# Nanobody substitutions against a DUF1937 domain-containing protein

The target was a bacterial DUF1937 domain-containing protein.

Target sequence: MKKIYLAIPYTHEDASVREFRFELANQVTAKLINEGNIVYSPISSSHPLVKYGLPGHWDYWKEFDEFFIGVCDELHVVKADGWKQSTGVQAEIKIAETLGKPVIFIDVLDGDMVGV

Starting nanobody, numbered sequentially: QVQLQESGGGLVQAGGSLRLSCAASGRTFSELAFGWYRQAPGKERELVATIEPDGGPTYADSVRGRFTIARDNAKNTVYLQMNSLNPEDTAVYYCNANLFLSSLYRLYIYWGQGTQVTVSS

In silico complex, binder last:
Amino acid sequence: MKKIYLAIPYTHEDASVREFRFELANQVTAKLINEGNIVYSPISSSHPLVKYGLPGHWDYWKEFDEFFIGVCDELHVVKADGWKQSTGVQAEIKIAETLGKPVIFIDVLDGDMVGV
Amino acid sequence: QVQLQESGGGLVQAGGSLRLSCAASGRTFSELAFGWYRQAPGKERELVATIEPDGGPTYADSVRGRFTIARDNAKNTVYLQMNSLNPEDTAVYYCNANLFLSSLYRLYIYWGQGTQVTVSS
């Protein structure tokens, strides 16, 4: 049993991409929970709340992320398209590295995403 | 290597019904989560419904109560029953399947080619 923080790139101009990333996070989270892990997925918990108005500035989310990464054993990153350029994902990786926590990657294979 | 093929689209009058099918070929149908998405001309693609391997469904607010997603593991097919159709349901409907293999730490994403649904007033 591990305590897993699950990260996925989320920010995108198209709402359909954000919705799809939310669904991917949910599916990965559910599988890991069913295998006996404790999993925190910030996208799974925050996406349904966006319609009520959430802070957009990094200072708020930095403290949020530091708390939850701090209580988890490992950071797991879904390498969906744009993960290297995602400010959120890269900040989460830095926090995990600073705290000496393993960063584990989930490779994404998409038959429609040629050359990614 | 999963292939998805949608069928059952067509022209229907407002208030009518259609049933879309998504036939999956390849391995491990019972392990897949499936989703139906739709995209109308000039609009973003939107999620319509999902179904988990255990049969747990979810629905977008715009279709809740009118659409039903179901899976038949014996036929390797996912269905979208669409009732009380209105012109705003006109779109290309896409089947999606995602497979997270935790043993390999890999997430596979599959899409069908789409099927047109047109609802006339």
């Amino acid at each position: 049993m591990k305590k897993i923080y699950l990260a996925i790139p989320y920010t995108h101009e198209d709402a359909s991409v954000r919705e799809f990333r939310f669904e991917l996070a949910n599916q990965v989270t559910a599988k890991l929970i069913n295998e006996g892990n404790i999993v925190y997925s910030p996208i799974s918990s925050s996406h349904p709340l966006v319609k009520y108005g959430l802070p957009g500035h990094w200072d708020y989310w930095k403290e949020f992320d530091e708390f939850f990464i701090g209580v988890c054993d490992e950071l797991h990153v879904v390498k969906a398209d744009g993960w290297k350029q995602s400010t959120g994902v890269q900040a989460e990786i830095k926090i995990a590295e600073t705290l000496g926590k393993p960063v584990i990657f989930i490779d994404v294979l998409d038959g429609d995403m040629v050359g990614v | 290597q999963v292939q998805l093929q949608e069928s059952g689209g067509g022209l229907v009058q407002a208030g009518g019904s259609l049933r879309l099918s998504c036939a999956a070929s390849g391995r491990t149908f019972s392990e897949l989560a499936f989703g139906w998405y739709r995209q109308a001309p000039g609009k973003e693609r939107e999620l319509v419904a999902t179904i988990e391997p255990d049969g747990g469904p979810t629905y977008a607010d715009s279709v809740r109560g009118r659409f039903t997603i179901a899976r038949d593991n014996a036929k390797n097919t996912v269905y979208l029953q669409m009732n009380s159709l209105n012109p705003e349901d006109t779109a290309v409907y896409y089947c999606n399947a995602n497979l997270f293999l935790s043993s390999l730490y890999r997430l596979y994403i599959y899409w069908g080619q789409g099927t047109q649904v047109t609802v006339s007033s």

All structures and outcomes described here were computed, not measured.

## Round 1: P57T

P57T was predicted to be tolerated, ranking about level with the starting design, which remained the reference. Neither proline nor threonine at this CDR2 position made steady contact with the target.

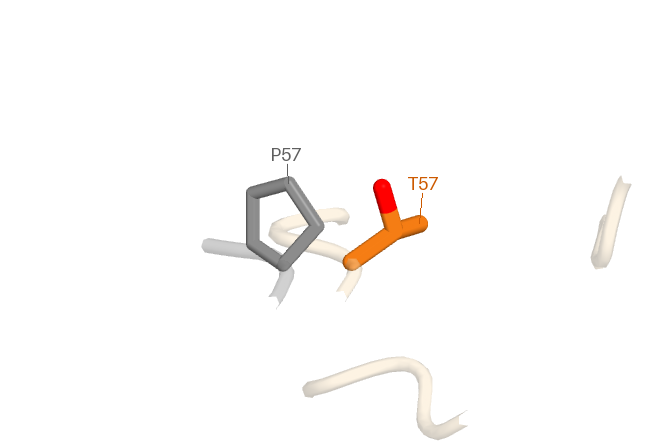
P57T, with the old side chain gray and the new one orange; no target residue (blue in the close-ups) is near enough to be drawn. Dashes in these pictures mark polar contacts in a single prediction; the text counts only contacts that most of the models share.

## Round 2: R106N and Y108N

Together, R106N and Y108N were predicted to be severely damaging. Both original CDR3 residues had packed against target L109, and the variant had no reliable docked structure. Short, polar asparagines probably covered that leucine poorly, though neither was tested alone.

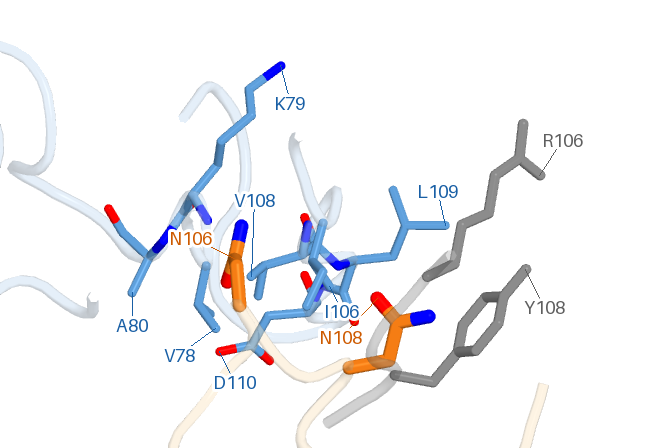
R106N and Y108N overlaid on the reference pose, near target V108, L109 and D110.

## Round 3: N98T and S102F

The CDR3 pair N98T and S102F was predicted to be damaging. T98 kept the hydrogen bond to target Q27 but lost asparagine's packing against target L24 and Q27. F102 lay against target L32 and E35, giving up serine's hydrogen bond to E35. Binder E52 also approached the like-charged target E23. Any of these could have contributed.

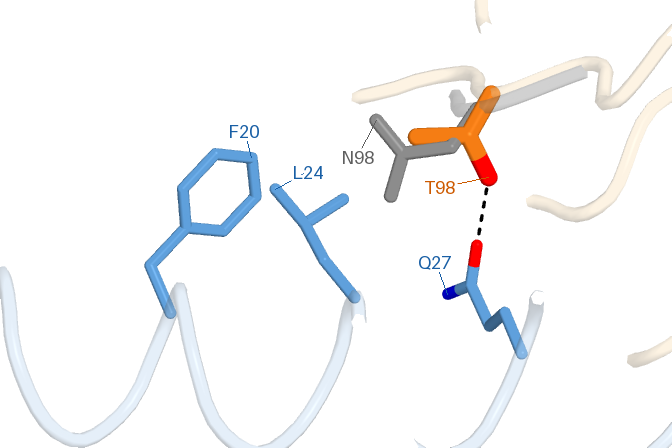
N98T with target F20, L24 and Q27.

## Round 4: A33L

A33L, in CDR1, was predicted to be tolerated. Alanine had only grazed target Q27, whereas leucine packed against it, but the extra contact brought no clear benefit and was not kept.

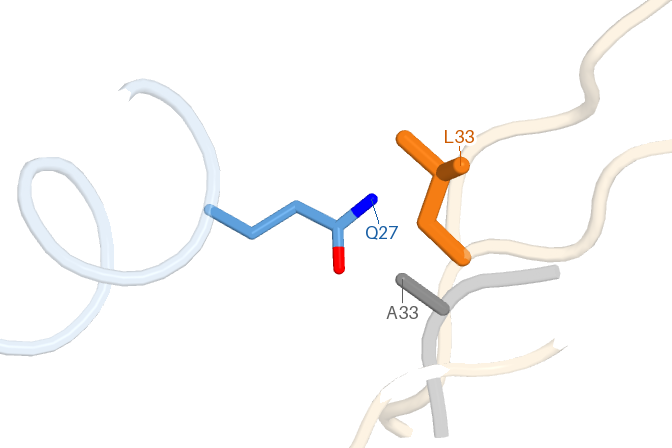
A33L beside target Q27.

## Round 5: L107R

For L107R, the prediction was severe damage. This CDR3 leucine had packed against target L24, V28 and V108 while its backbone paired with the target strand at D107 and L109. With arginine, no dependable binding mode emerged, plausibly because a charge is costly to bury among hydrophobic side chains.

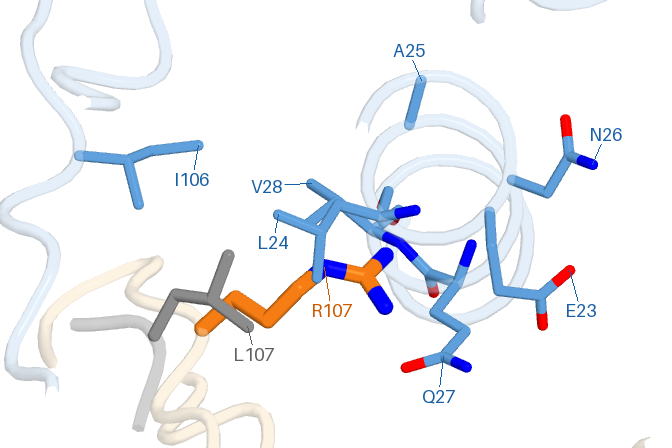
L107R overlaid on the reference pose, near target L24, V28 and I106.

## Round 6: N98Q and F100T

N98Q with F100T was predicted to be highly damaging, and the variant could not be placed with confidence. In CDR3, N98 had hydrogen-bonded to target Q27, and F100 had covered target V28, K31, L32 and I106. Threonine was probably too small for that patch, although the longer glutamine may also have mattered.

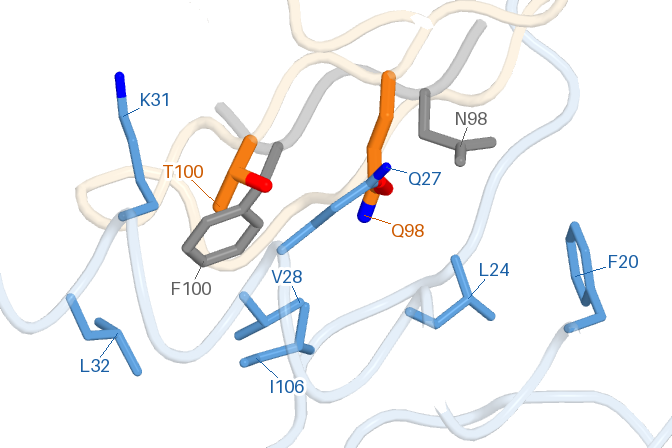
F100T and N98Q with target Q27, V28, K31, L32 and I106.

## Round 7: A33S and I109R

Combining A33S and I109R was predicted to be severely damaging. S33 packed against target Q27. In CDR3, R109 kept the backbone pairing and formed a salt bridge with target D110, but lost isoleucine's contact with target L24, while binder L107 left target V28. The new ion pair apparently could not compensate for poorer hydrophobic packing.

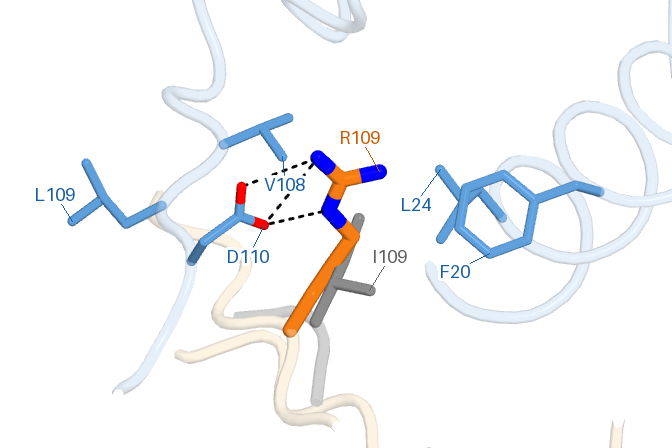
I109R with target F20, L24, V108 and D110.

## Round 8: D54G

D54G was predicted to be advantageous and became the reference. Neither residue at this CDR2 position touched the target steadily, although framework L47 gained packing against target E23. Removing a negative charge may have suited this acidic target, or glycine may have relaxed the loop; the contacts did not settle it.

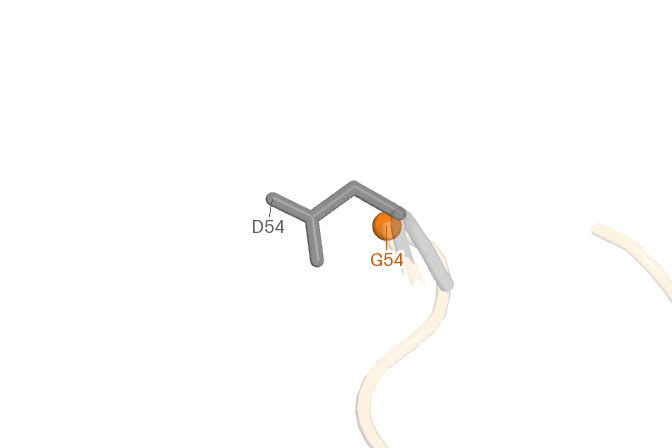
D54G, with no target residue near enough to be drawn.

## Round 9: R106Y and I109T

R106Y plus I109T was predicted to be severely damaging, leaving no trustworthy model of the complex. R106 had rested on target L109, and I109 on target F20, L24, V108 and G111. The pair removed both a positive charge and a central hydrophobic side chain.

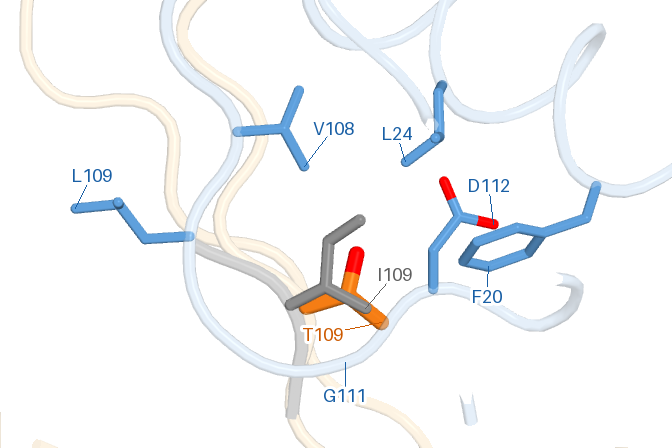
I109T overlaid on the reference pose, near target F20, L24 and V108.

## Round 10: I109T

On its own, I109T was also predicted to be severely damaging, so it could have accounted for the previous result. Threonine retained the backbone hydrogen bonds but packed only against target F20. The nanobody shifted, and framework Y37, E44 and L47 lost contacts. Isoleucine's larger nonpolar side chain seemed to hold the binder in position.

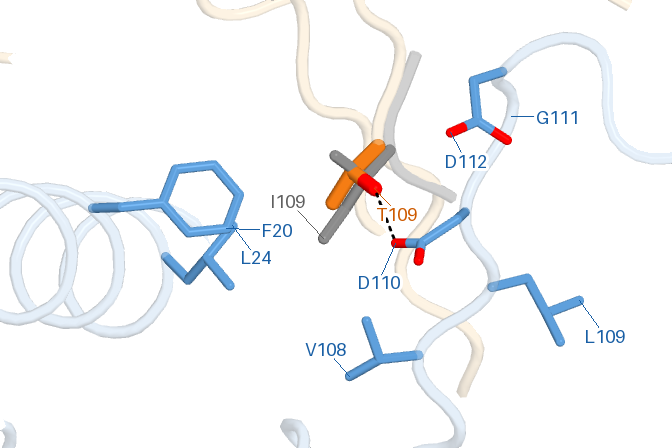
I109T with target F20, L24, V108 and G111.

## Round 11: N96I and F100T

The prediction for N96I with F100T was severe damage, with no confident placement on the target. N96, in CDR3, had merely brushed target F20, whereas F100 had filled a broad hydrophobic patch. The resemblance to round 6 pointed to losing the phenyl ring, without isolating it.

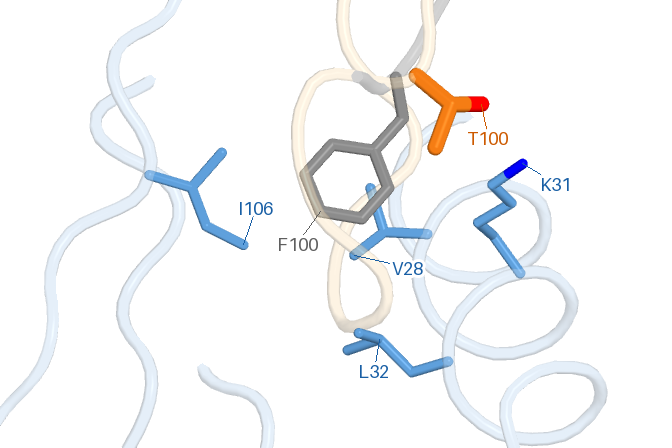
F100T overlaid on the reference pose, near target V28, K31, L32 and I106.

## Round 12: A33L

In the D54G background, A33L was predicted to be damaging. Alanine already packed against target Q27 here, so leucine added no new partner, and binder E44 lost its hydrogen bond to the backbone of target S16. Extra bulk had helped in neither background.

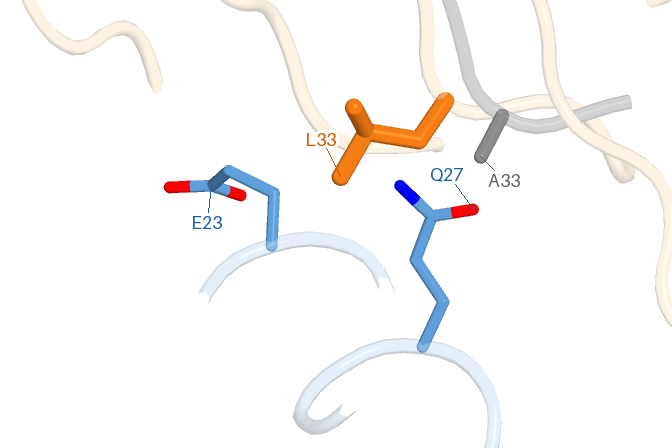
A33L with target E23 and Q27.

## Round 13: R106K

R106K was predicted to be advantageous and joined D54G in the reference. Lysine kept the packing against target L109 and added a salt bridge with target D107, suggesting a better-placed charge. Binder F100 and W111 gained hydrogen bonds to target K31 and G111, respectively. These gains apparently outweighed losses that included binder Y105's contacts with target L32 and H76.

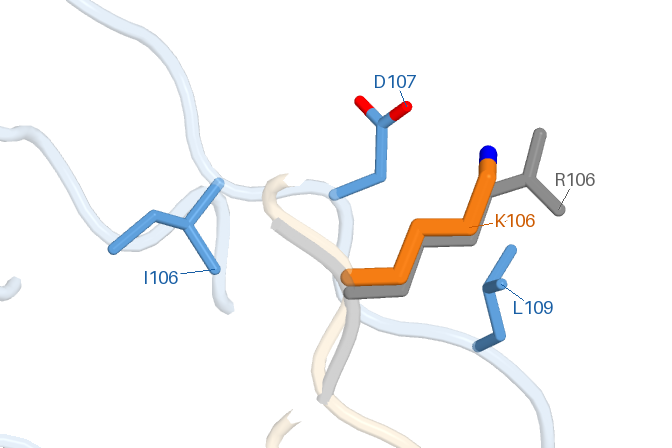
R106K with target I106, D107 and L109.

## Round 14: S102A

Substituting alanine for S102 was predicted to be damaging. Without the hydroxyl, the hydrogen bond to target E35 disappeared, as did the one from binder F100's backbone to target K31. Serine probably steadied this part of CDR3 against the helix.

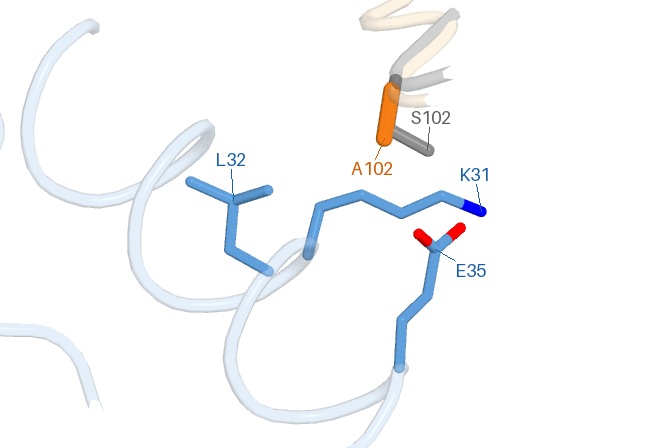
S102A with target K31, L32 and E35.

## Round 15: I109T

With K106 in place, I109T was again predicted to be damaging, though less severely. The backbone pairing survived, but packing against target F20, L24, V108 and G111 was lost, and binder L107 left target V28. New contacts near the target's C-terminus evidently did not make up the difference.

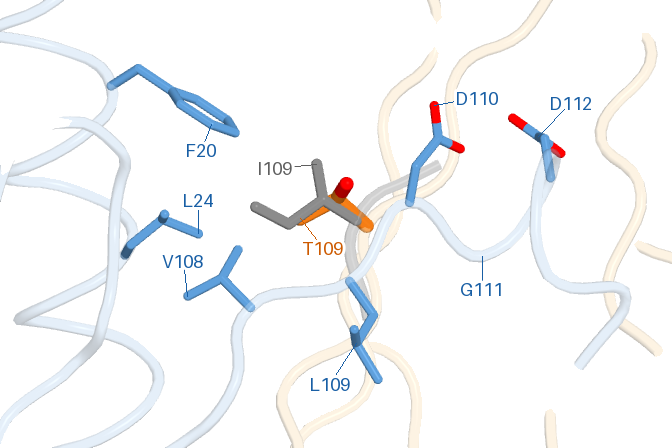
I109T with target F20, L24, V108 and G111.

## Round 16: N98R and I109W

N98R and I109W together were predicted to be highly damaging. Yet R98 still hydrogen-bonded to target Q27, and W109 still packed against target F20, L24 and V108. Binder A33 lost target Q27, and binder F100 its hydrogen bond to target K31. The larger side chains may have disturbed the fit, but the contacts explained little of so large a drop.

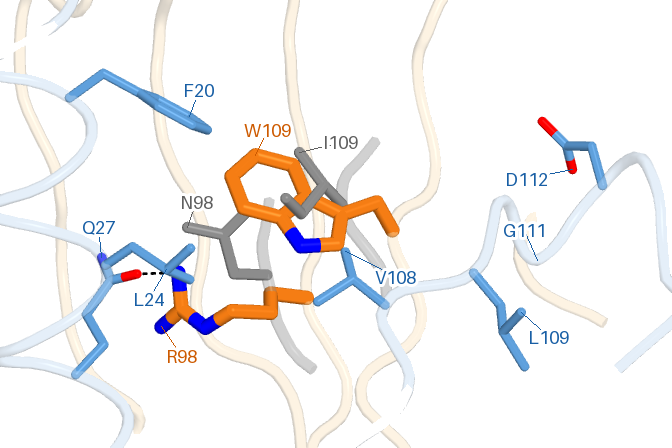
I109W and N98R with target F20, L24, Q27 and V108.

## Round 17: L32M and E52A

L32M with E52A was predicted to be advantageous, and both entered the reference. CDR1 position 32 made no steady target contact before or after. In CDR2, alanine removed a carboxylate that had sat near target E23. Relief of that repulsion was the likelier explanation, although the substitutions were not separated and some contacts with target D110 and G111 were lost.

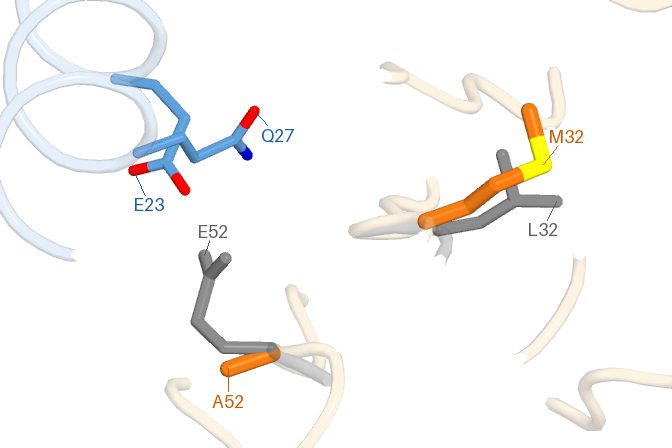
E52A and L32M with target E23 and Q27.

## Round 18: Y105T and Y108F

The CDR3 substitutions Y105T and Y108F were predicted to be tolerated, and the reference stayed unchanged. T105 preserved packing against target I104 and I106 and backbone pairing with target D107, adding a hydrogen bond to the backbone of target F105. F108 packed against target L109 as tyrosine had. The ring at 105 and the hydroxyl at 108 thus appeared dispensable.

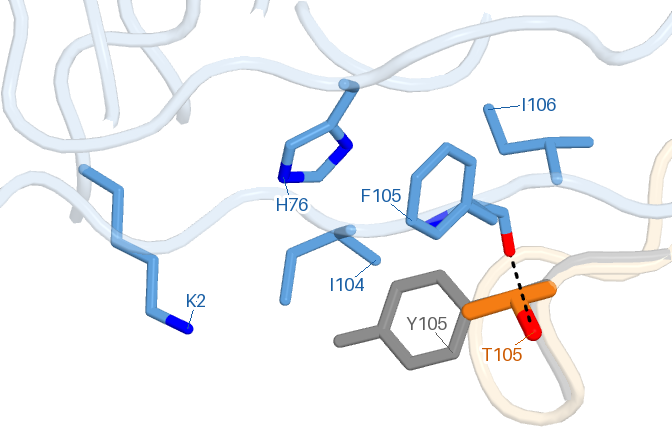
Y105T with target I104, F105 and I106.

## Round 19: T50H and F100Y

Paired, T50H and F100Y were predicted to be damaging. In CDR2, threonine had scarcely reached target E23, and histidine instead hydrogen-bonded to target Q27. Y100 kept phenylalanine's packing partners but lost the backbone hydrogen bond to target K31. Either the added hydroxyl or the bulkier histidine could have been responsible.

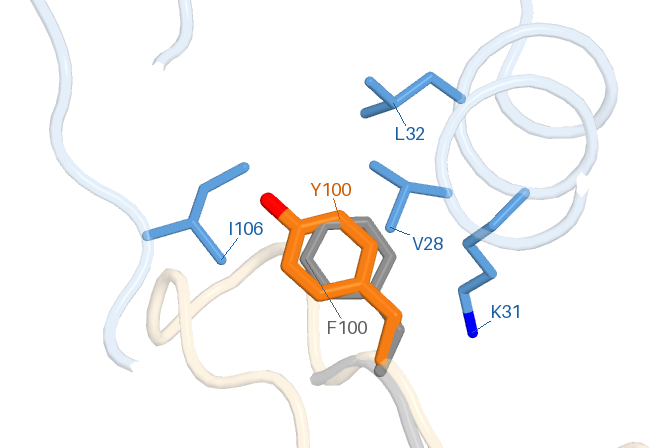
F100Y with target V28, K31, L32 and I106.

## The final design and what the target favored

The best design came from round 17 and carried L32M, E52A, D54G and R106K. It ranked far above the starting nanobody, with a confidently predicted interface.

Final sequence: QVQLQESGGGLVQAGGSLRLSCAASGRTFSEMAFGWYRQAPGKERELVATIAPGGGPTYADSVRGRFTIARDNAKNTVYLQMNSLNPEDTAVYYCNANLFLSSLYKLYIYWGQGTQVTVSS

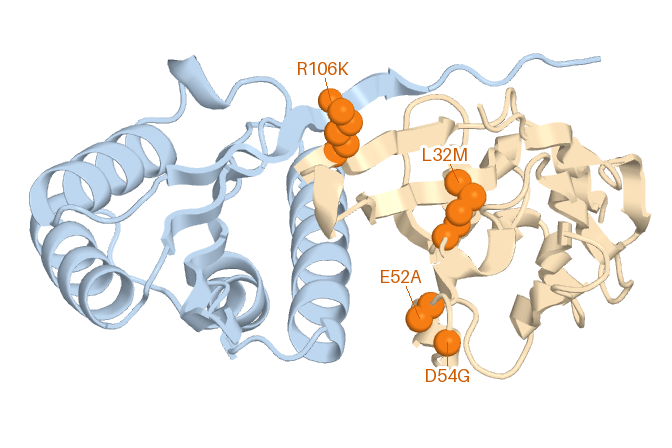
The final complex, with the target pale blue, the binder pale orange and the substituted side chains as orange spheres.

The predictions favored a CDR3 that paired its backbone with the target strand at D107, L109 and G111 while packing against the neighboring helix. Binder F100, L107 and I109 supplied the hydrophobic core, covering target F20, L24, V28, L32, I106 and V108, with framework Y37 and W111 also against target F20. Position 109 did best as isoleucine, and backbone bonds alone appeared insufficient there.

Around that core, the models favored asparagine at binder 98 for target Q27, serine at 102 for target E35, and lysine at 106 for target D107. Position 105 accepted threonine, and either tyrosine or phenylalanine at 108 covered target L109. The predictions argued against charged or small polar side chains in the core, against extra bulk at binder 33 and, more tentatively, against acidic CDR2 residues, particularly near target E23.